# Side-chain swaps in a minibinder against a Cristinia sonorae serine protease inhibitor

The target was a serine protease inhibitor from Cristinia sonorae, possibly a single domain of it.

Target sequence: MSPPLKPGHYLIQSVATGKYIGRNSKEDRSLRPKPVLQLPDSVDPHPWIVEKLPDGDSYILRARGAPTAAVDGDVYAILLDVPLPEFWKISSPERNPNDEYIIETNNRTRGWAVPGDEDFIKIAVRPLIVGPSFPPFYPPNQVFKFIPVERDDASE

Starting minibinder: NEEELRPLTEEEKEYAALKRKTDRAFAELIKKAKGKERDELMAERAETMYAMYKELRRMRKEAQ

The predicted pose of the binder on its target:
Amino acid sequence: MSPPLKPGHYLIQSVATGKYIGRNSKEDRSLRPKPVLQLPDSVDPHPWIVEKLPDGDSYILRARGAPTAAVDGDVYAILLDVPLPEFWKISSPERNPNDEYIIETNNRTRGWAVPGDEDFIKIAVRPLIVGPSFPPFYPPNQVFKFIPVERDDASE
Amino acid sequence: NEEELRPLTEEEKEYAALKRKTDRAFAELIKKAKGKERDELMAERAETMYAMYKELRRMRKEAQ
């Protein structure tokens, strides 16, 4: 049984590509939702805040302080609470190391997937593919490594 | 979901602004805290935001 993800500050990395996940350092200045992307190797990734919610197994994930949600099938950071943030379900699959997780919508009908290996590609939120084995196998593009880090004042 | 994307009503905007102000206040306290106090503030922030997001979600459902 894998331990639950602890609250704190983390880098999030795709298991499939080894690339970090986050917001573009060069965003426009509007307050519209900002896409969450696979970042190029040349960019220093920003930390995420992982907040564990009182219901026991749901989380808010914050990119540069902004909570995240699915918007039109992709992950976005939400600046003005439209839409409201997702309370993500985050768990470590039995077949994966303890620091590797899948990230699902609260109702577990969809999850995060990296749809390719391109830089700046949006992280998708879609029904997860699960292999037929027992315990189930998740393709690596749906699995993310959470790497604990020292907090960064800009991430709050 | 088109209901999730509709603009906030004036009442909802007011509450969302209060929520964001409260969230920023927690962020400032957490920046200055360390050890057990910081962990407690992070937990309190999560609890407070959970409650405020649930209330905002309730308000949006009632406004439909």

All structures here were predicted, and all outcomes were computed from their interfaces rather than measured.

## K19R

K19R was predicted to be strongly affinity-reducing relative to the starting design. K19, on the binder's first helix, had formed a salt bridge with target D81. Arginine kept the positive charge, yet the variant could not be placed reliably on the target, so no contacts were available to explain the drop.

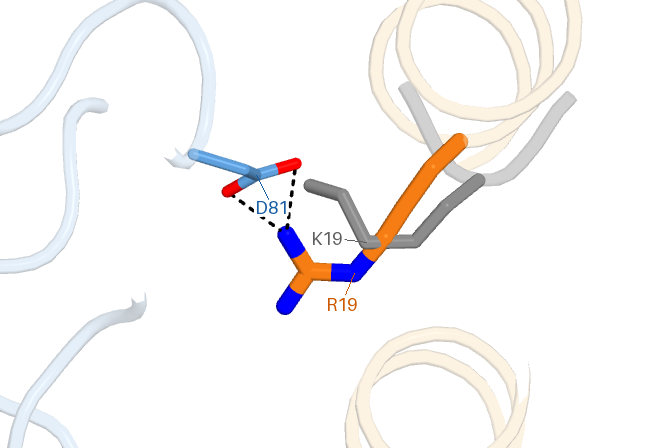
K19R beside target D81, with the old side chain in gray, the new one in orange and target residues in blue. Dashes in these pictures mark polar contacts in a single prediction; the description keeps to bonds found in a majority of the models.

## E4V

After E4V, predicted affinity stood far below that of the starting design. E4, in the binder's N-terminal loop, had only grazed target V82 and P83. Valine found no lasting contact there despite its hydrophobicity, and binder A16 stopped packing against target D81. These small changes hardly accounted for so large a loss.

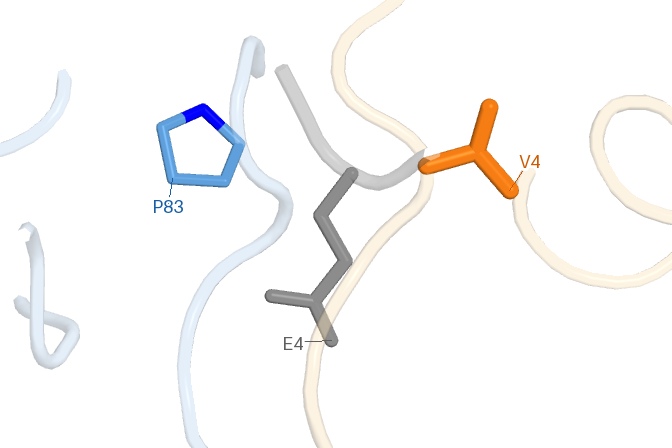
E4V near target P83.

## L8A/Y50N

In the modelled complex, L8A/Y50N bound much less favorably than the starting design. L8, in the N-terminal loop, had rested against target V82, while Y50, on the second helix, had covered target L53, P54 and F87. The variant had no dependable binding mode. Both swaps removed nonpolar surface, a plausible cause, but their effects could not be separated.

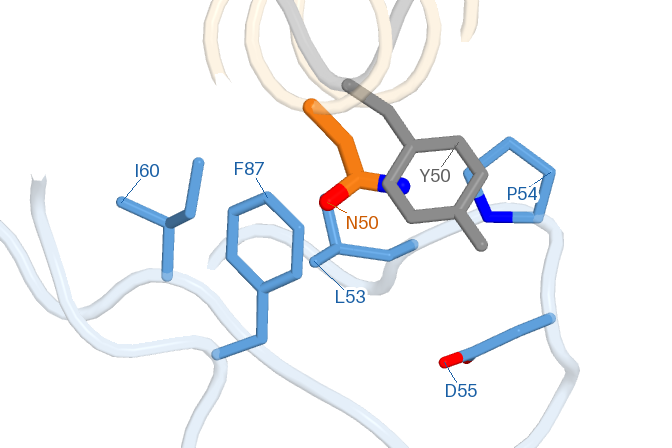
Y50N overlaid on the earlier design's pose, with target L53, P54, D55, I60 and F87.

## L8M

With L8M, predicted binding deteriorated sharply. Methionine was still hydrophobic, but the prediction no longer settled on a complex. The compact, branched leucine may have fitted target V82 better than a flexible chain could. The starting design remained the current lead.

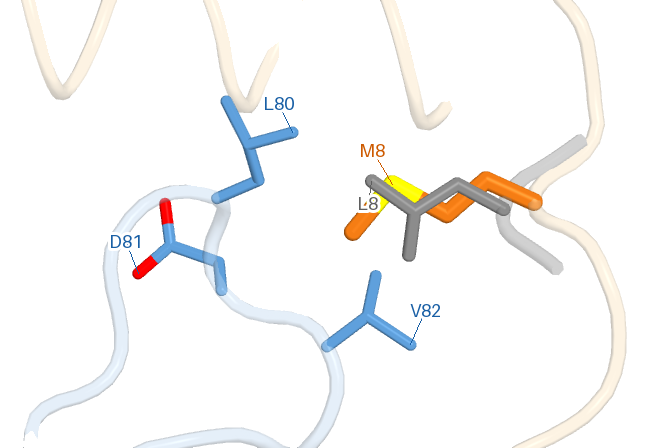
L8M beside target L80, D81 and V82.

## R20Y/Y53F

Under R20Y/Y53F, computed affinity moved steeply downward. R20, on the first helix, had made another salt bridge to target D81, and Y53, on the second, had nestled against target I60, P85 and F87. One swap removed a charge and the other a hydroxyl. The variant's placement was uncertain, and either could have been responsible.

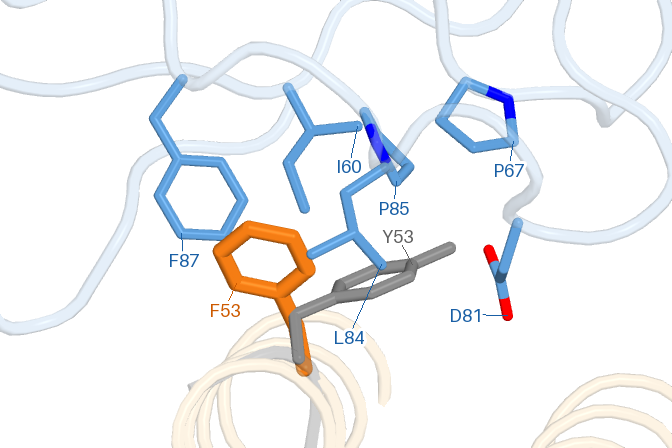
Y53F among target I60, P67, D81, L84, P85 and F87.

## E4D/E47K

Introduced into the starting design, E4D/E47K boosted predicted binding. D4 brushed target V82 and P83 as E4 had, and K47, on the second helix, lay against target P54 as E47 had. The contacts therefore did not explain the gain. A lysine might suit the nearby acidic target residue D55, but no salt bridge appeared and neither swap was tested alone. Both were carried into the new current lead.

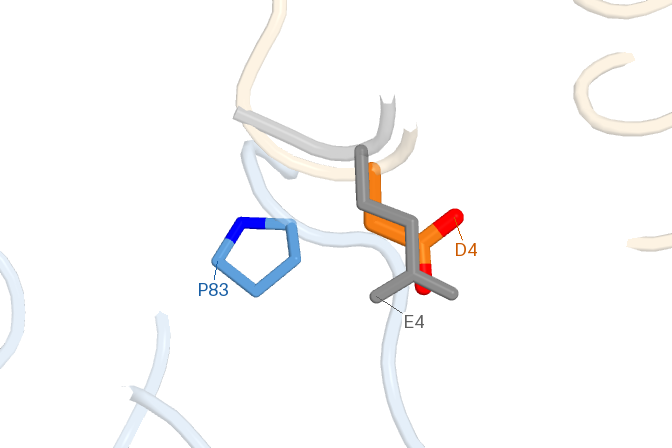
E4D near target P83.

## K19R/I30T

K19R/I30T was predicted to be heavily affinity-reducing. In the current lead, K19 paired with target D81, and I30, late in the first helix, made only glancing contact with target R151. No credible complex emerged for the variant. This echoed the result of K19R alone and left the effect of threonine unknown.

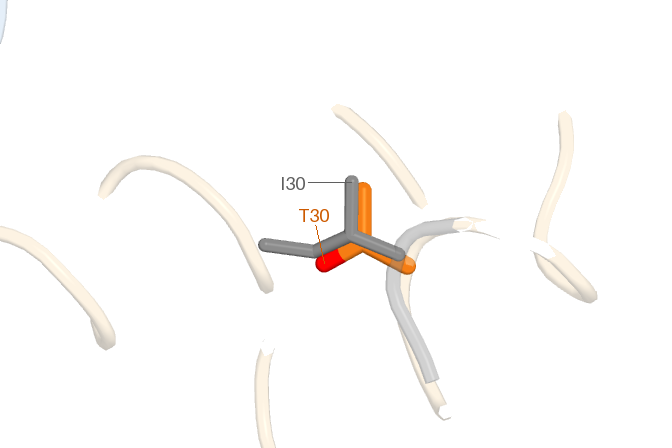
I30T overlaid on the earlier design's pose, with no target residue close enough to be drawn.

## D23K/Y50N

Predicted affinity after D23K/Y50N stood well below that of the current lead. D23, on the first helix, had formed a salt bridge with target R62, so lysine would have set like charges face to face. Y50N again took the ring away from target L53, P54 and F87. Either could explain why the variant found no reliable position.

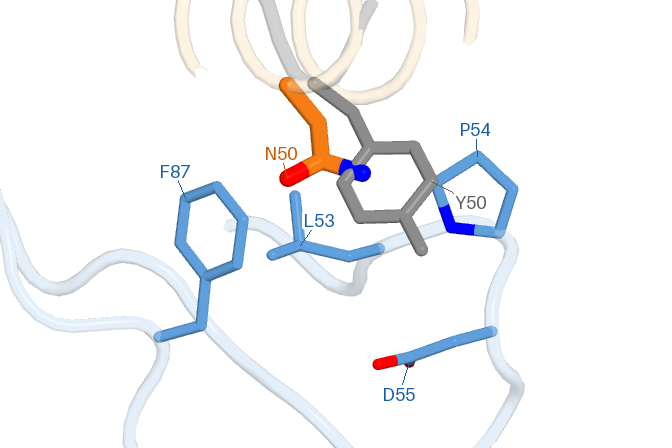
Y50N overlaid on the earlier design's pose, with target L53, P54, D55 and F87.

## D4E/R6Y/A33E/Y53G

In the modelled complex, D4E/R6Y/A33E/Y53G bound far less favorably than the current lead, and its placement was unresolved. The binder's three loop positions had been marginal: D4 skimmed target V82 and P83, R6 skimmed V82, and A33 skimmed R151. Y53G was the likeliest culprit, though an unproven one, since it stripped the ring from target I60, P85 and F87 and put a helix-weakening glycine in its place.

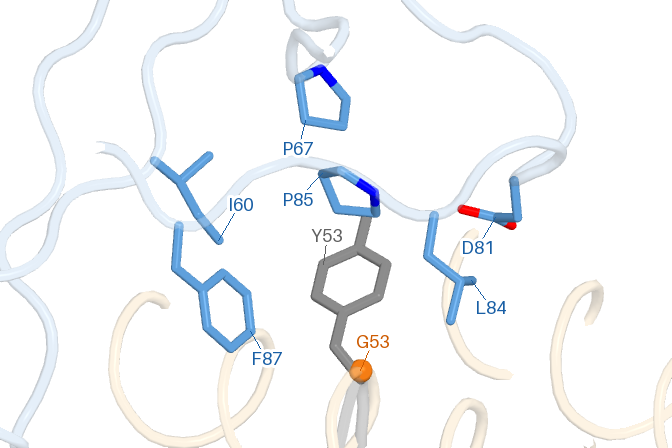
Y53G overlaid on the earlier design's pose, with target I60, P67, D81, L84, P85 and F87.

## A46Q

With A46Q, predicted binding deteriorated severely. A46, on the second helix, had lightly touched the target stretch from E51 to P54. The variant yielded no trustworthy complex, which suggested that the helix ran too close to this stretch to accommodate glutamine.

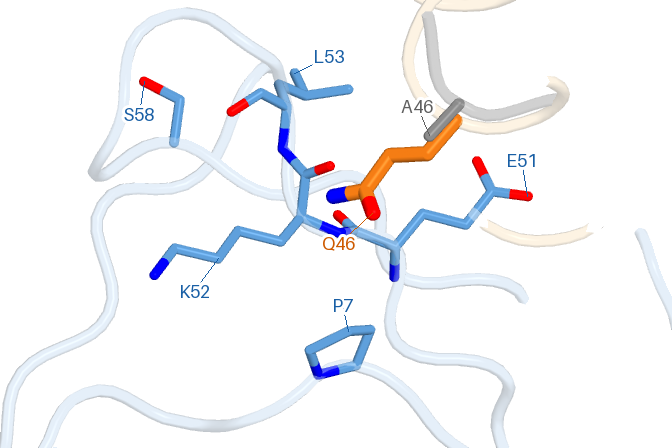
A46Q overlaid on the earlier design's pose, with target P7, E51, K52, L53 and S58.

## E2H/Y15K/I30T/K61R

Under E2H/Y15K/I30T/K61R, computed affinity moved upward. Binder positions 2, 15 and 61 had no persistent target contact before or after. Where I30 had grazed target R151, T30 hydrogen-bonded to it through the backbone, while binder K31 lost its packing against target E156. The starting design had made that hydrogen bond with isoleucine, so it did not require threonine. No single swap could be credited, and all four entered the current lead.

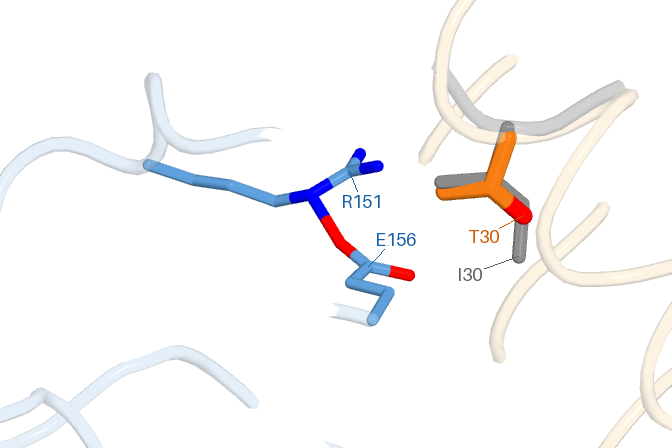
I30T near target R151 and E156.

## A27L

Introduced into the current lead, A27L greatly impaired predicted binding. A27, on the first helix, had packed against E156, the target's last residue. Leucine made no stable target contact, perhaps because the larger nonpolar group was a poor neighbor for this acidic end of the chain.

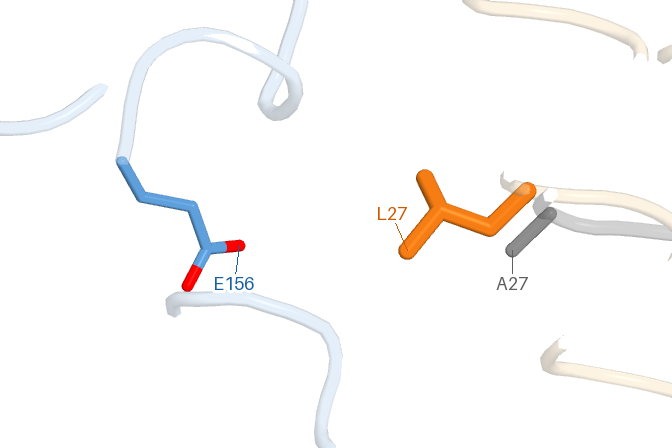
A27L near target E156.

## R45K/Y53W

R45K/Y53W was predicted to be strongly affinity-reducing. R45, on the second helix, had formed salt bridges with target E51 and E156, despite lying near target R62. Lysine may have been unable to span both acids, or tryptophan may have been too bulky for the site at target I60, P85 and F87. With no reliable complex, the two explanations could not be distinguished.

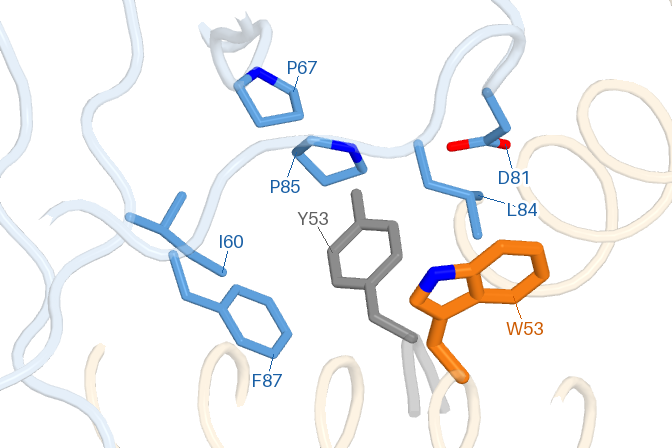
Y53W overlaid on the earlier design's pose, with target I60, P67, D81, L84, P85 and F87.

## R45Y

Predicted affinity after R45Y stood far below that of the current lead. Tyrosine packed against and hydrogen-bonded to target E51 and R62, and it removed the like-charge pairing with R62. It also gave up the salt bridges to target E51 and E156, which apparently mattered more than the new contacts.

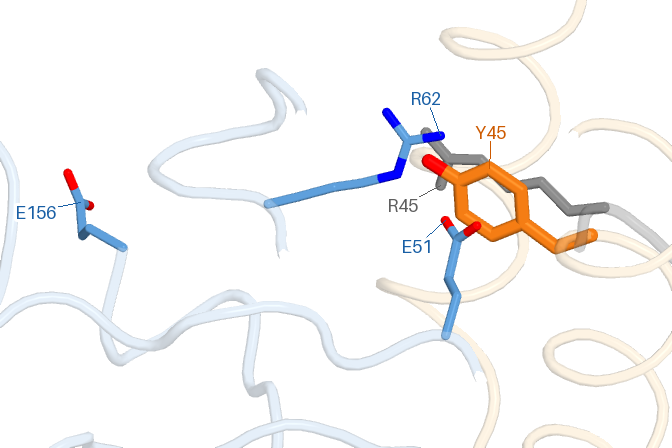
R45Y among target E51, R62 and E156.

## L5M/K15Y/K19A/T30E

In the modelled complex, L5M/K15Y/K19A/T30E bound about as favorably as the current lead. In the N-terminal loop, M5 reached target V82 as well as P83, which L5 had already touched. Position 15 stayed out of contact. A19 lost the salt bridge to target D81, and E30 lost the backbone bond to target R151 and sat near the like-charged target E51.

Elsewhere, binder L8, R20 and R45 gained packing against target D81, L80 and R62, respectively, while binder A16 lost its contact with D81. Gains and losses may have cancelled, and the swaps were not kept.

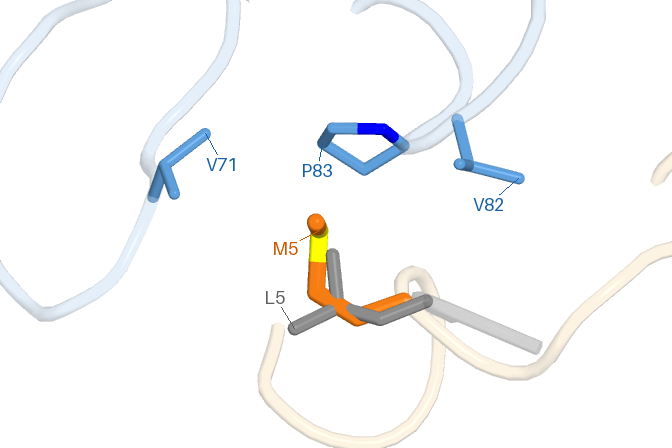
L5M beside target V71, V82 and P83.

## K19R

With K19R made on this current lead, predicted binding improved. Arginine kept lysine's salt bridge to target D81 and also packed against that residue, although it came close to the positive target R62. Binder E3 gained contact with target P83, and binder R20 with target L80.

The extra packing plausibly helped, but the same swap had fared very badly in two earlier backgrounds. Its effect seemed to depend on the rest of the binder, in a way the contacts did not reveal. R19 was carried forward.

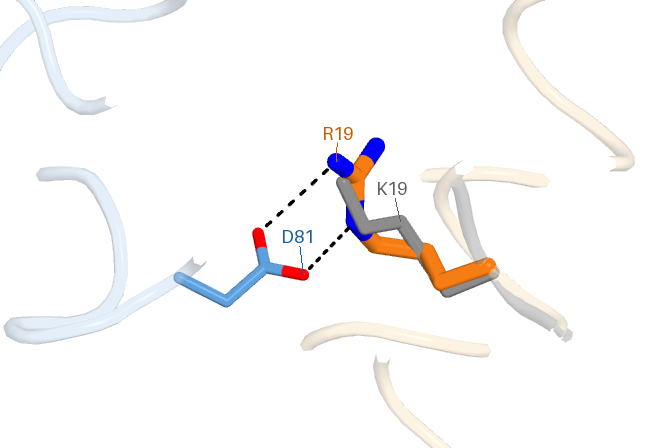
K19R beside target D81.

## R6L/R19N/K31Y/L56S

Under R6L/R19N/K31Y/L56S, computed affinity moved far downward. L6 lost arginine's faint contact with target V82, and N19 merely brushed target D81 and L84, without a salt bridge. K31 had regained its contact with target E156 in the current lead, whereas Y31 lay against target A154. S56, on the second helix, still touched target L84 but offered less nonpolar surface than leucine.

Binder E3 also came away from target V71, D72 and P83. New packing of binder A27, R45 and K54 against target E156, R62 and F87, respectively, did not compensate, and no one swap could be blamed.

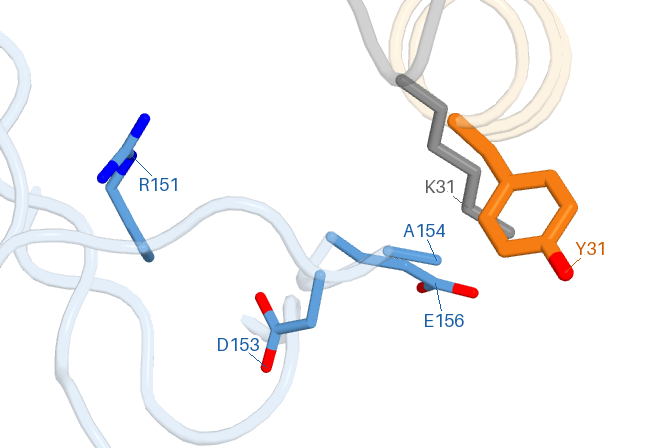
K31Y near target R151, D153, A154 and E156.

## What this target wants from a binder

The best design carried E2H/E4D/Y15K/K19R/I30T/E47K/K61R. It had a confidently modelled interface and was predicted to bind far better than the start.

Final sequence: NHEDLRPLTEEEKEKAALRRKTDRAFAELTKKAKGKERDELMAERAKTMYAMYKELRRMRREAQ

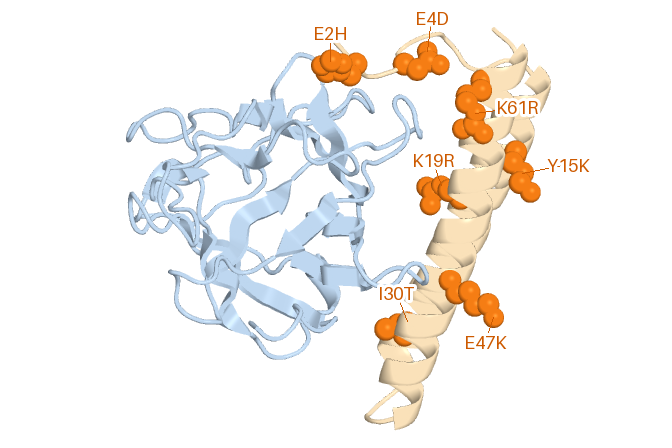
The final complex, with the target in pale blue, the binder in pale orange and side chains that differ from the start as orange spheres.

The predictions favored nonpolar packing along the target's loops. Binder L5 and L8 met target P83 and V82, Y50 covered target L53, P54 and F87, and Y53 lay against target I60, P85 and F87. Binder L56 and R57 flanked target L84, with R57 also bonding to the backbone of P85. Even methionine was disfavored at position 8. Every variant that replaced Y50 or Y53 fared much worse, though each carried other swaps too.

They also favored matched charges: binder R45 between target E51 and E156, D23 against target R62, and R19 and R20 against target D81. The evidence was most direct for R45. Arginine at 19 helped only in the last background tested, and alanine there was tolerated in one combination. At the interface's edge, binder R38 paired with target E156 and the backbone of T30 bonded to target R151. Binder D4 and K47 were favored as a pair.

The predictions argued against enlarging binder A27 or A46, placing valine at position 4, or trading the charge of R45 for an aromatic ring.